# Mutations in a minibinder against the urease accessory protein UreE

The binder covers a patch of an alphaproteobacterial UreE made up of β-strands, an adjoining charged loop and the N-terminus. The patch mixes methionine, alanine and leucine side chains with arginines and aspartates, and offers backbone groups for strand pairing.

Target sequence: MIRATRILRRDALSGGEIVDRIVLDHGDRHRRRMAMRGLGGLAFLLDLPEATVLEDGDALVLEDGRLVWVEAAPERLLEIRAPSDHALKRLIWHIGNRHIPAEIAPDAVYIGADHVLAEMVRGLGGSAEPVERPFRPEGGAYAGGHAHGHDRGHDHGHDHGHDHGHHHLDHGHGHHHHHPHE

Starting binder, 74 residues: QEEYQEELNELAKELFEENEEAFEEFAEYLSEKLPTFIFQYNDGDDPEDSVKFKGASPEEALEILKEFIREKAQ

Structure prediction before any mutation:
């Protein structure tokens, strides 16, 4: 099986024969090793030196110099808008604080479709409309190093997210829960 | 369905963990049997380290993997 061992970014493409293409959602685009058949029927092995994010418009370079084009699959998302730029900035902060993957555009934010998240956005004063489009969530400032190993903080979804009267203020007096990373 | 996924993950770990040769052999097997596929496996404890086939249910993926094992044993 022919191997692809490196990637050319869209802006570095200057020619070369594109012989196939692949369509991947964002969950499939951060990989080191993957075997697949392209839409044109070429079976190949992606074998990168390290896990890499594949972007829409990247080309995988086969061992013989031919190229496989990477396309981002449309995904079910929510398009989030707000009545002002300031309101949108606040929504972005809430989304980030919950560790929700988000794509930030000049006048909208995109997150994965989820009815609970849609209600949260609306409760914070935004609109949330379903759309289908490619998803390019923002990269983490630290490359997302060990975050998965310490996500056990249970945002609150389980940990006393029950409001038995509480998730609100009776703990406002100096007891604040920052998500511990660990 | 979750039972099949769990069994699939366990079997894939047994076969492919730190075994690049087995991964490549199975990739060749898939390329001969299926008109379309995506196959991935990563070492570790991350849920994304499970085996994944595009368009296949966990039950279908498990059956394909078991068939590979039977053919390899011959």
């Amino acid at each position: 099986m022919i191997r692809a061992t490196r990637i050319l970014r869209r802006d570095a493409l200057s020619g070369g024969e594109i012989v196939d293409r692949i369509v991947l959602d964002h969950g499939d685009r951060h990989r080191r090793r993957m075997a697949m058949r392209g839409l044109g029927g070429l079976a190949f092995l992606l074998d990168l030196p390290e896990a890499t994010v594949l972007e829409d418009g990247d080309a995988l370079v086969l061992e013989d110099g031919r190229l496989v084009w990477v396309e981002a699959a449309p995904e079910r998302l929510l398009e989030i808008r707000a009545p002002s730029d300031h309101a949108l900035k606040r929504l972005i902060w809430h989304i980030g604080n919950r560790h929700i993957p988000a794509e930030i555009a000049p006048d909208a934010v995109y997150i994965g479709a989820d009815h609970v998240l849609a209600e949260m956005v609306r409760g914070l004063g935004g609109s949330a409309e379903p759309v289908e489009r490619p998803f390019r969530p923002e990269g983490g400032a630290y490359a997302g190093g060990h975050a998965h190993g310490h996500d056990r903080g249970h945002d609150h979804g389980h940990d006393h997210g029950h409001d038995h009267g509480h998730h609100h203020l009776d703990h406002g007096h100096g007891h604040h829960h920052h998500h511990p990373h660990e | 369905q979750e039972e099949y996924q769990e069994e699939l993950n366990e079997l894939a770990k047994e076969l492919f963990e730190e075994n690049e040769e087995a991964f490549e052999e199975f990739a060749e097997y898939l390329s001969e049997k299926l008109p379309t596929f995506i196959f991935q496996y990563n070492d570790g404890d991350d849920p994304e380290d499970s085996v994944k086939f595009k368009g296949a249910s966990p039950e279908e993926a498990l059956e394909i993997l078991k068939e590979f094992i039977r053919e390899k044993a011959q």

All structures and binding effects here are computed, and none has been measured.

At the start, the binder's first strand pairs with the target's, Phe37 with target Arg37 and Phe39 with target Ala35. Its second helix lies across target Met1, Arg3, Arg33 and Leu45. Each design is made from, and compared with, the current lead, meaning the best design so far.

## 1. Leu34Ile/Phe37Tyr

For Leu34Ile/Phe37Tyr, we'd expect much weaker binding than for the starting design. In the lead, binder Leu34 hydrogen-bonds through its backbone to target Arg37, and binder Phe37 packs against target Ala35, Met36, Arg37 and Ala43. The variant has no reliable bound structure. A branch nearer the backbone or an added hydroxyl could each be responsible.

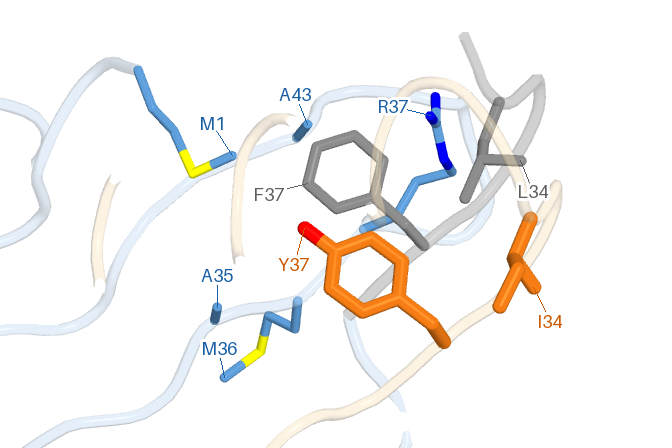
Leu34Ile/Phe37Tyr near target Met1, Ala35, Met36, Arg37 and Ala43, with old side chains gray, new ones orange and target residues blue. Each close-up shows one of several predicted models, with close polar atoms joined by dashes; the text follows the consensus of the predictions, so the two can differ.

## 2. Leu34Arg

Leu34Arg is predicted to reduce affinity sharply. No convincing complex forms, although arginine could in principle make the same backbone bond to target Arg37. The leucine side chain may instead support the binder's own structure, positioning the loop between helix and strand.

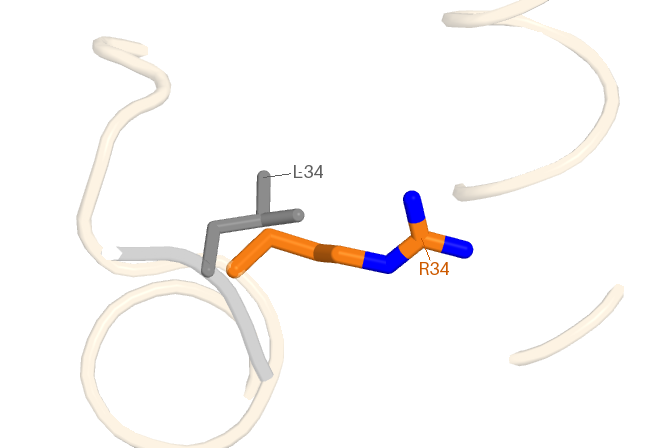
Leu34Arg laid onto the lead's pose, with no target residue close enough to show.

## 3. Ala27Ser/Lys54Glu

The Ala27Ser/Lys54Glu variant's predicted affinity is about unchanged. Serine, still small, rests on target Met1 as the helix alanine did. On the second strand, binder Lys54 has no steady contact, whereas glutamate sits near the like-charged target Asp28. Binder Glu24 also approaches target Asp47. These potential repulsions bring no evident net cost, and the lead stays.

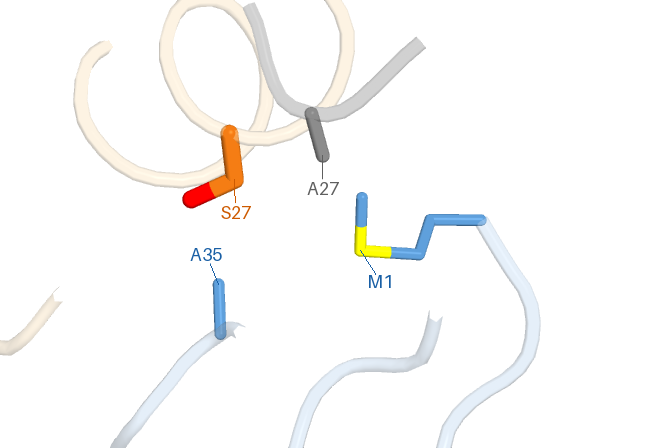
Ala27Ser with target Met1 and Ala35.

## 4. Glu20Trp/Pro35Trp

Taken together, Glu20Trp/Pro35Trp appears strongly to disfavor binding in the model. In the lead, binder Glu20 lies against target Arg33, and the backbone of binder Pro35 bonds to target Arg37. The variant cannot be placed with confidence. Either bulky tryptophan might fit poorly, and losing proline may loosen the loop.

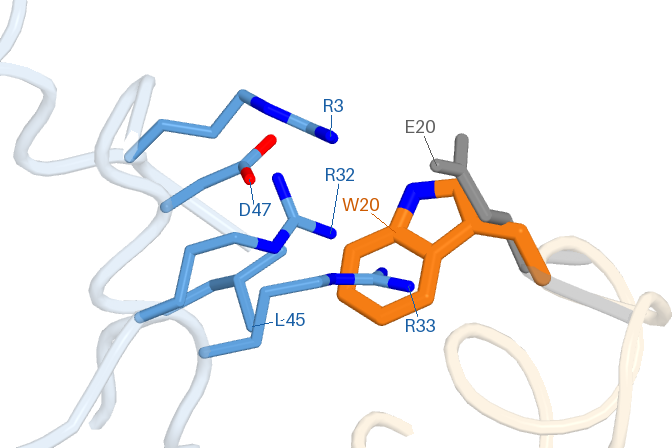
Glu20Trp laid onto the lead's pose, near target Arg3, Arg32, Arg33, Leu45 and Asp47.

## 5. Phe37Leu/Glu48Arg

Once Phe37Leu/Glu48Arg is introduced, the binder is expected to bind far more weakly. No dependable pose remains. Leucine may not reproduce the ring's broad packing on the target strand. Binder Glu48, in a loop, has no steady contact, but reversing its charge beside an arginine-rich surface could also matter.

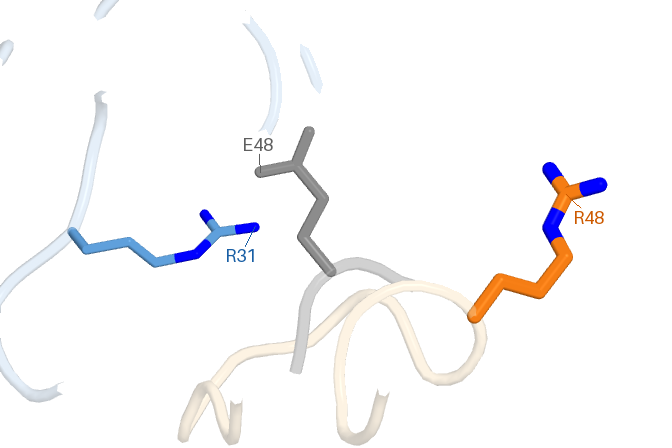
Glu48Arg laid onto the lead's pose, near target Arg31.

## 6. Leu34His

The model says Leu34His greatly weakens the interface. As with arginine, the binding geometry becomes uncertain. Since this position bonds to target Arg37 only through its backbone, the likelier explanation is that the binder's fold needs leucine's shape and hydrophobicity here.

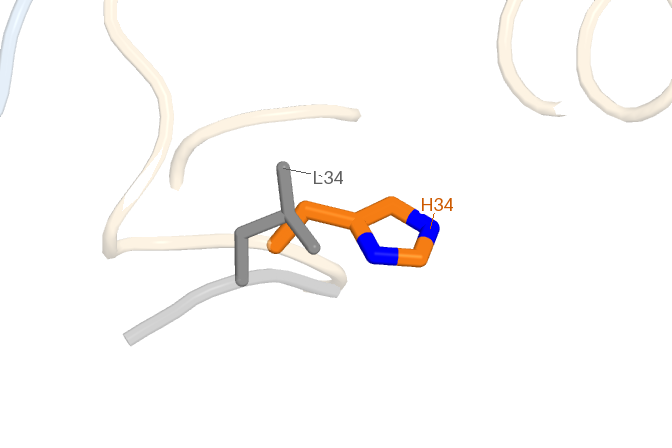
Leu34His laid onto the lead's pose, with no target residue within drawing range.

## 7. Glu18Gly/Gln40Thr

We'd expect Glu18Gly/Gln40Thr to bind more strongly than the current lead. On the binder's first strand, threonine keeps glutamine's packing on target Arg31 and Met34, but trades a hydrogen bond to target Arg31 for one to the backbone of target Arg33. Binder Phe23 loses contact with target Ala35, and binder Ile38 with target Met36.

Threonine favors strands and may suit this close approach. Binder position 18 makes no steady contact either way, but glycine could help its loop turn, so the credit cannot be assigned. Both mutations carry forward.

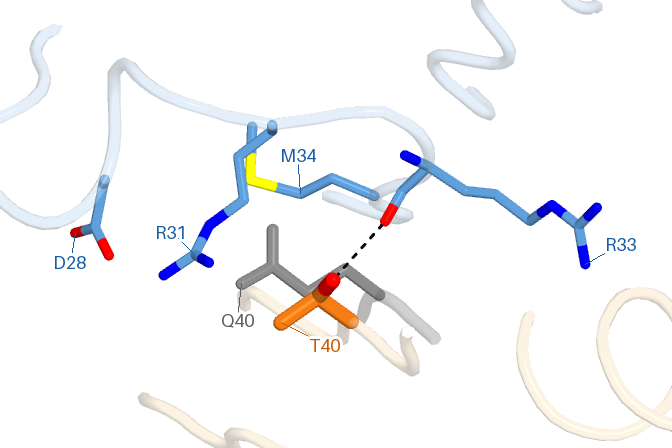
Gln40Thr with target Asp28, Arg31, Arg33 and Met34.

## 8. Glu24Ile/Glu48Gln

Glu24Ile/Glu48Gln is predicted to be roughly affinity-neutral. Isoleucine on the binder's helix gives up the salt bridge to target Arg3 but still packs on target Leu45, while binder position 48 remains without steady contact. The salt bridge seems dispensable, perhaps because hydrophobic packing compensates. Neither mutation is kept.

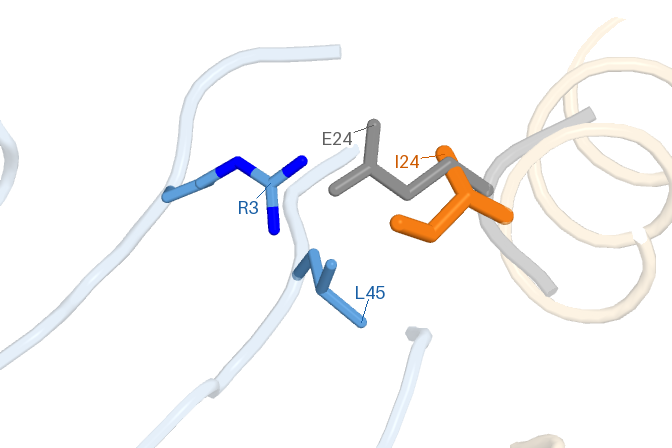
Glu24Ile with target Arg3 and Leu45.

## 9. Glu28Met/Phe37Asn

The Glu28Met/Phe37Asn variant's computed affinity falls steeply. In the lead, binder Glu28 lies against target Met1 and hydrogen-bonds to its backbone, which a methionine side chain is poorly equipped to do. Asparagine replaces the binder's Phe37 ring with a small polar group. Either change could explain the absence of a credible complex.

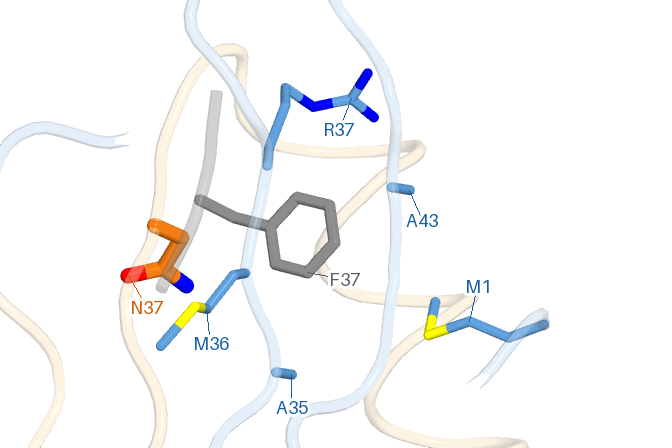
Phe37Asn near target Met1, Ala35, Met36, Arg37 and Ala43.

## 10. Phe37Asn/Asp46Ser

As modelled, Phe37Asn/Asp46Ser appears to disfavor binding heavily. Again no trustworthy pose emerges. Binder Asp46, in a loop, has no steady target contact in the lead, which casts suspicion on the lost ring. Still, every Phe37 substitution so far comes with another mutation.

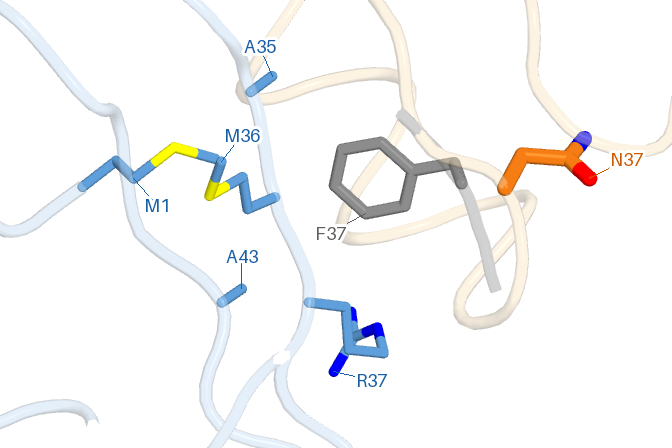
Phe37Asn with target Ala35, Met36, Arg37 and Ala43 nearby.

## 11. Ser31Ala/Glu48Met

With Ser31Ala/Glu48Met, the design becomes a tighter binder in the prediction. Binder residue 31 keeps its backbone bond to target Arg37, and residue 48 still makes no steady contact. The pose shifts, adding a salt bridge from binder Glu24 to target Arg33 and a hydrogen bond from binder Lys52 to the backbone of target Gly27.

Alanine may stabilize the second helix, though the methionine could contribute too. This design becomes the current lead.

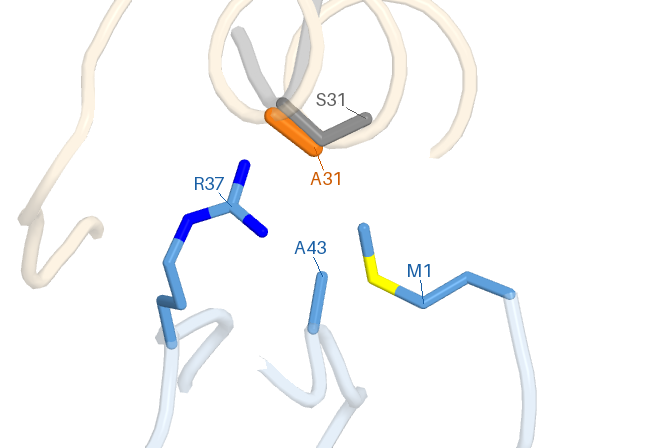
Ser31Ala with target Met1, Arg37 and Ala43.

## 12. Phe23Val/Asp43Ala

According to the model, Phe23Val/Asp43Ala weakens the interface severely. Binder Phe23 packs on target Arg33 and Leu45, whereas valine only grazes that arginine. Binder Asp43 nestles against target Arg31, Arg32 and Arg33, hydrogen-bonding to the backbone of the latter two, while alanine has no steady contact.

In the shifted pose, binder Glu20 replaces Glu24 in the salt bridge to target Arg33 but nears target Asp47. Packing is also lost between binder Glu24 and target Leu45, and between binder Thr40 and target Met34. Both mutations plausibly remove anchors.

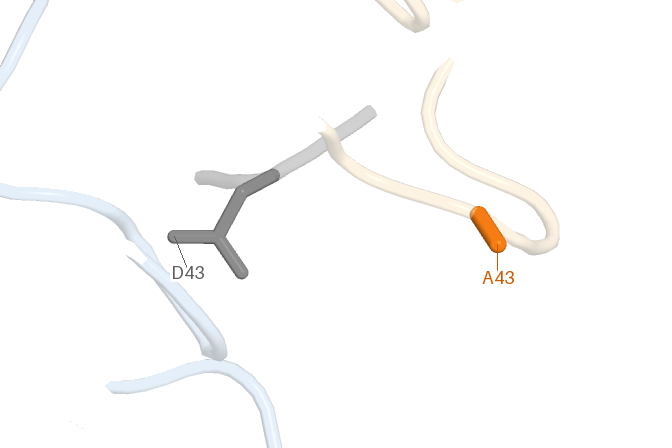
Asp43Ala with the earlier binder laid onto the new pose and no target residue near enough to show.

## 13. Phe39Pro/Asp45Pro

For Phe39Pro/Asp45Pro, expected binding is far below the current lead's. Binder Phe39 pairs backbone to backbone with target Ala35, and the binder's loop residue Asp45 packs on and hydrogen-bonds to target His30. Proline lacks a backbone NH and restricts the chain, so either substitution could explain why no well-defined complex is found.

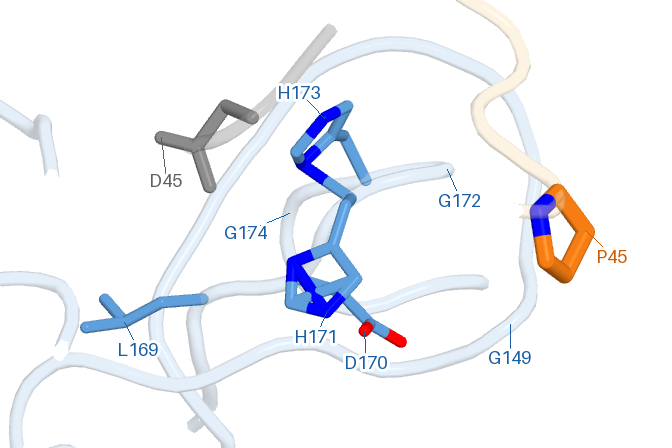
Asp45Pro laid onto the lead's pose, near target Gly149 and Leu169 through Gly174.

## 14. Phe39Leu

Phe39Leu is predicted to enhance affinity. Leucine retains the backbone pairing with target Ala35 but no longer packs on it. As the pose adjusts, binder Glu20 gains a salt bridge to target Arg32 and a backbone bond to target Arg33, and binder Phe37 packs on target Ala43. Binder Glu24 loses its bridge to target Arg33, and binder Lys54 its packing on target Asp28.

This mutation stands alone, so the gain is its own, possibly because a smaller side chain lets the helix settle better. It carries forward.

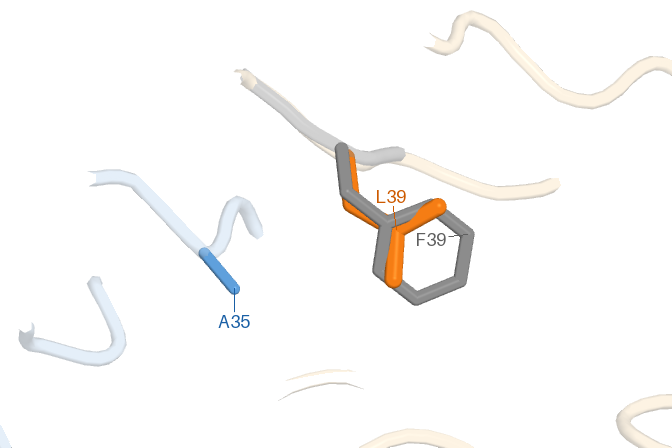
Phe39Leu with target Ala35.

## 15. Phe23Leu/Ile38Val

The Phe23Leu/Ile38Val variant's modelled affinity drops substantially. Leucine still meets target Arg33, and valine still meets target Met34 and Met36, but the pose moves. Binder Glu20 loses its bonds to target Arg32 and Arg33 and approaches target Asp47, while binder Leu34 loses its bond to target Arg37.

New contacts from binder Leu39 to target Ala35 and from binder Asp43 to target Arg32 evidently do not compensate. The larger original side chains may keep the binder properly seated, and the lead is unchanged.

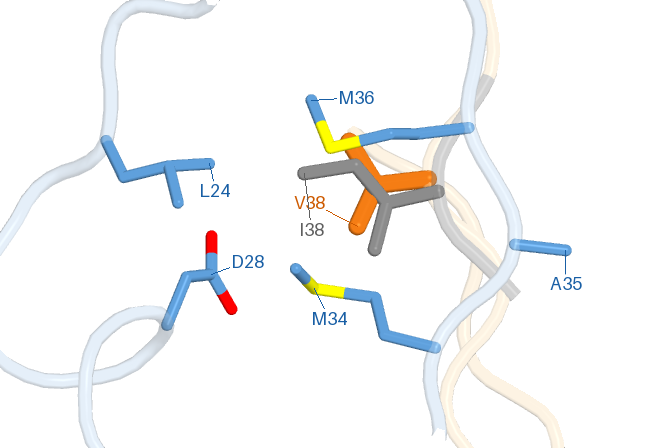
Ile38Val with target Leu24, Asp28, Met34, Ala35 and Met36.

## What the predictions favor

The best design overall is design 14, carrying Glu18Gly/Ser31Ala/Phe39Leu/Gln40Thr/Glu48Met. Its interface is modelled with confidence, and it is predicted to bind far better than the start.

Final sequence: QEEYQEELNELAKELFEGNEEAFEEFAEYLAEKLPTFILTYNDGDDPMDSVKFKGASPEEALEILKEFIREKAQ

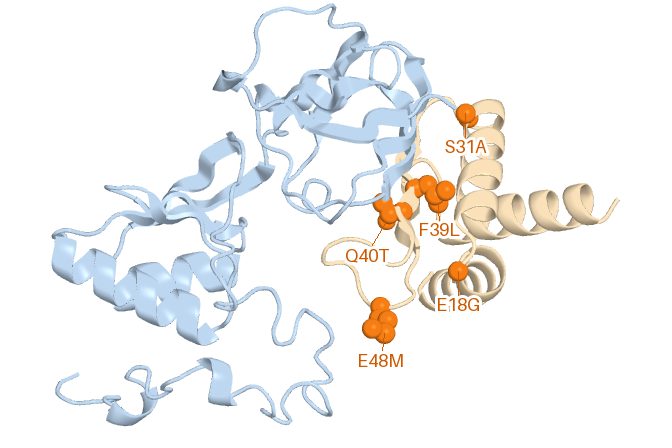
The final complex, with the target pale blue, the binder pale orange and side chains that differ from the start as orange spheres.

The predictions favor a binder strand paired with target Ala35 and Arg37. It carries phenylalanine at 37, isoleucine at 38 over the target's methionines, and leucine at 39. The preceding loop does best with Leu34. Thr40 and helix Ala31 are favored, each only as part of a pair.

On the binder's helix, the favored design has aromatic Phe23 against target Arg33 and acidic Glu20 by target Arg32, with a small residue 27 and Glu28 at target Met1. Position 24 tolerates isoleucine. Binder Asp43, Asp45 and Asp46 complement the target's His30–Arg33 stretch, while binder Lys52 and Lys54 meet the acidic patch of target Asp25 and Asp28.

The clearest things to avoid are arginine and histidine at binder position 34. Paired mutations also argue against replacing Phe37, shrinking Phe23 or Ile38, removing Asp43, placing tryptophan at 20 or 35, and putting proline in the pairing strand or acidic loop.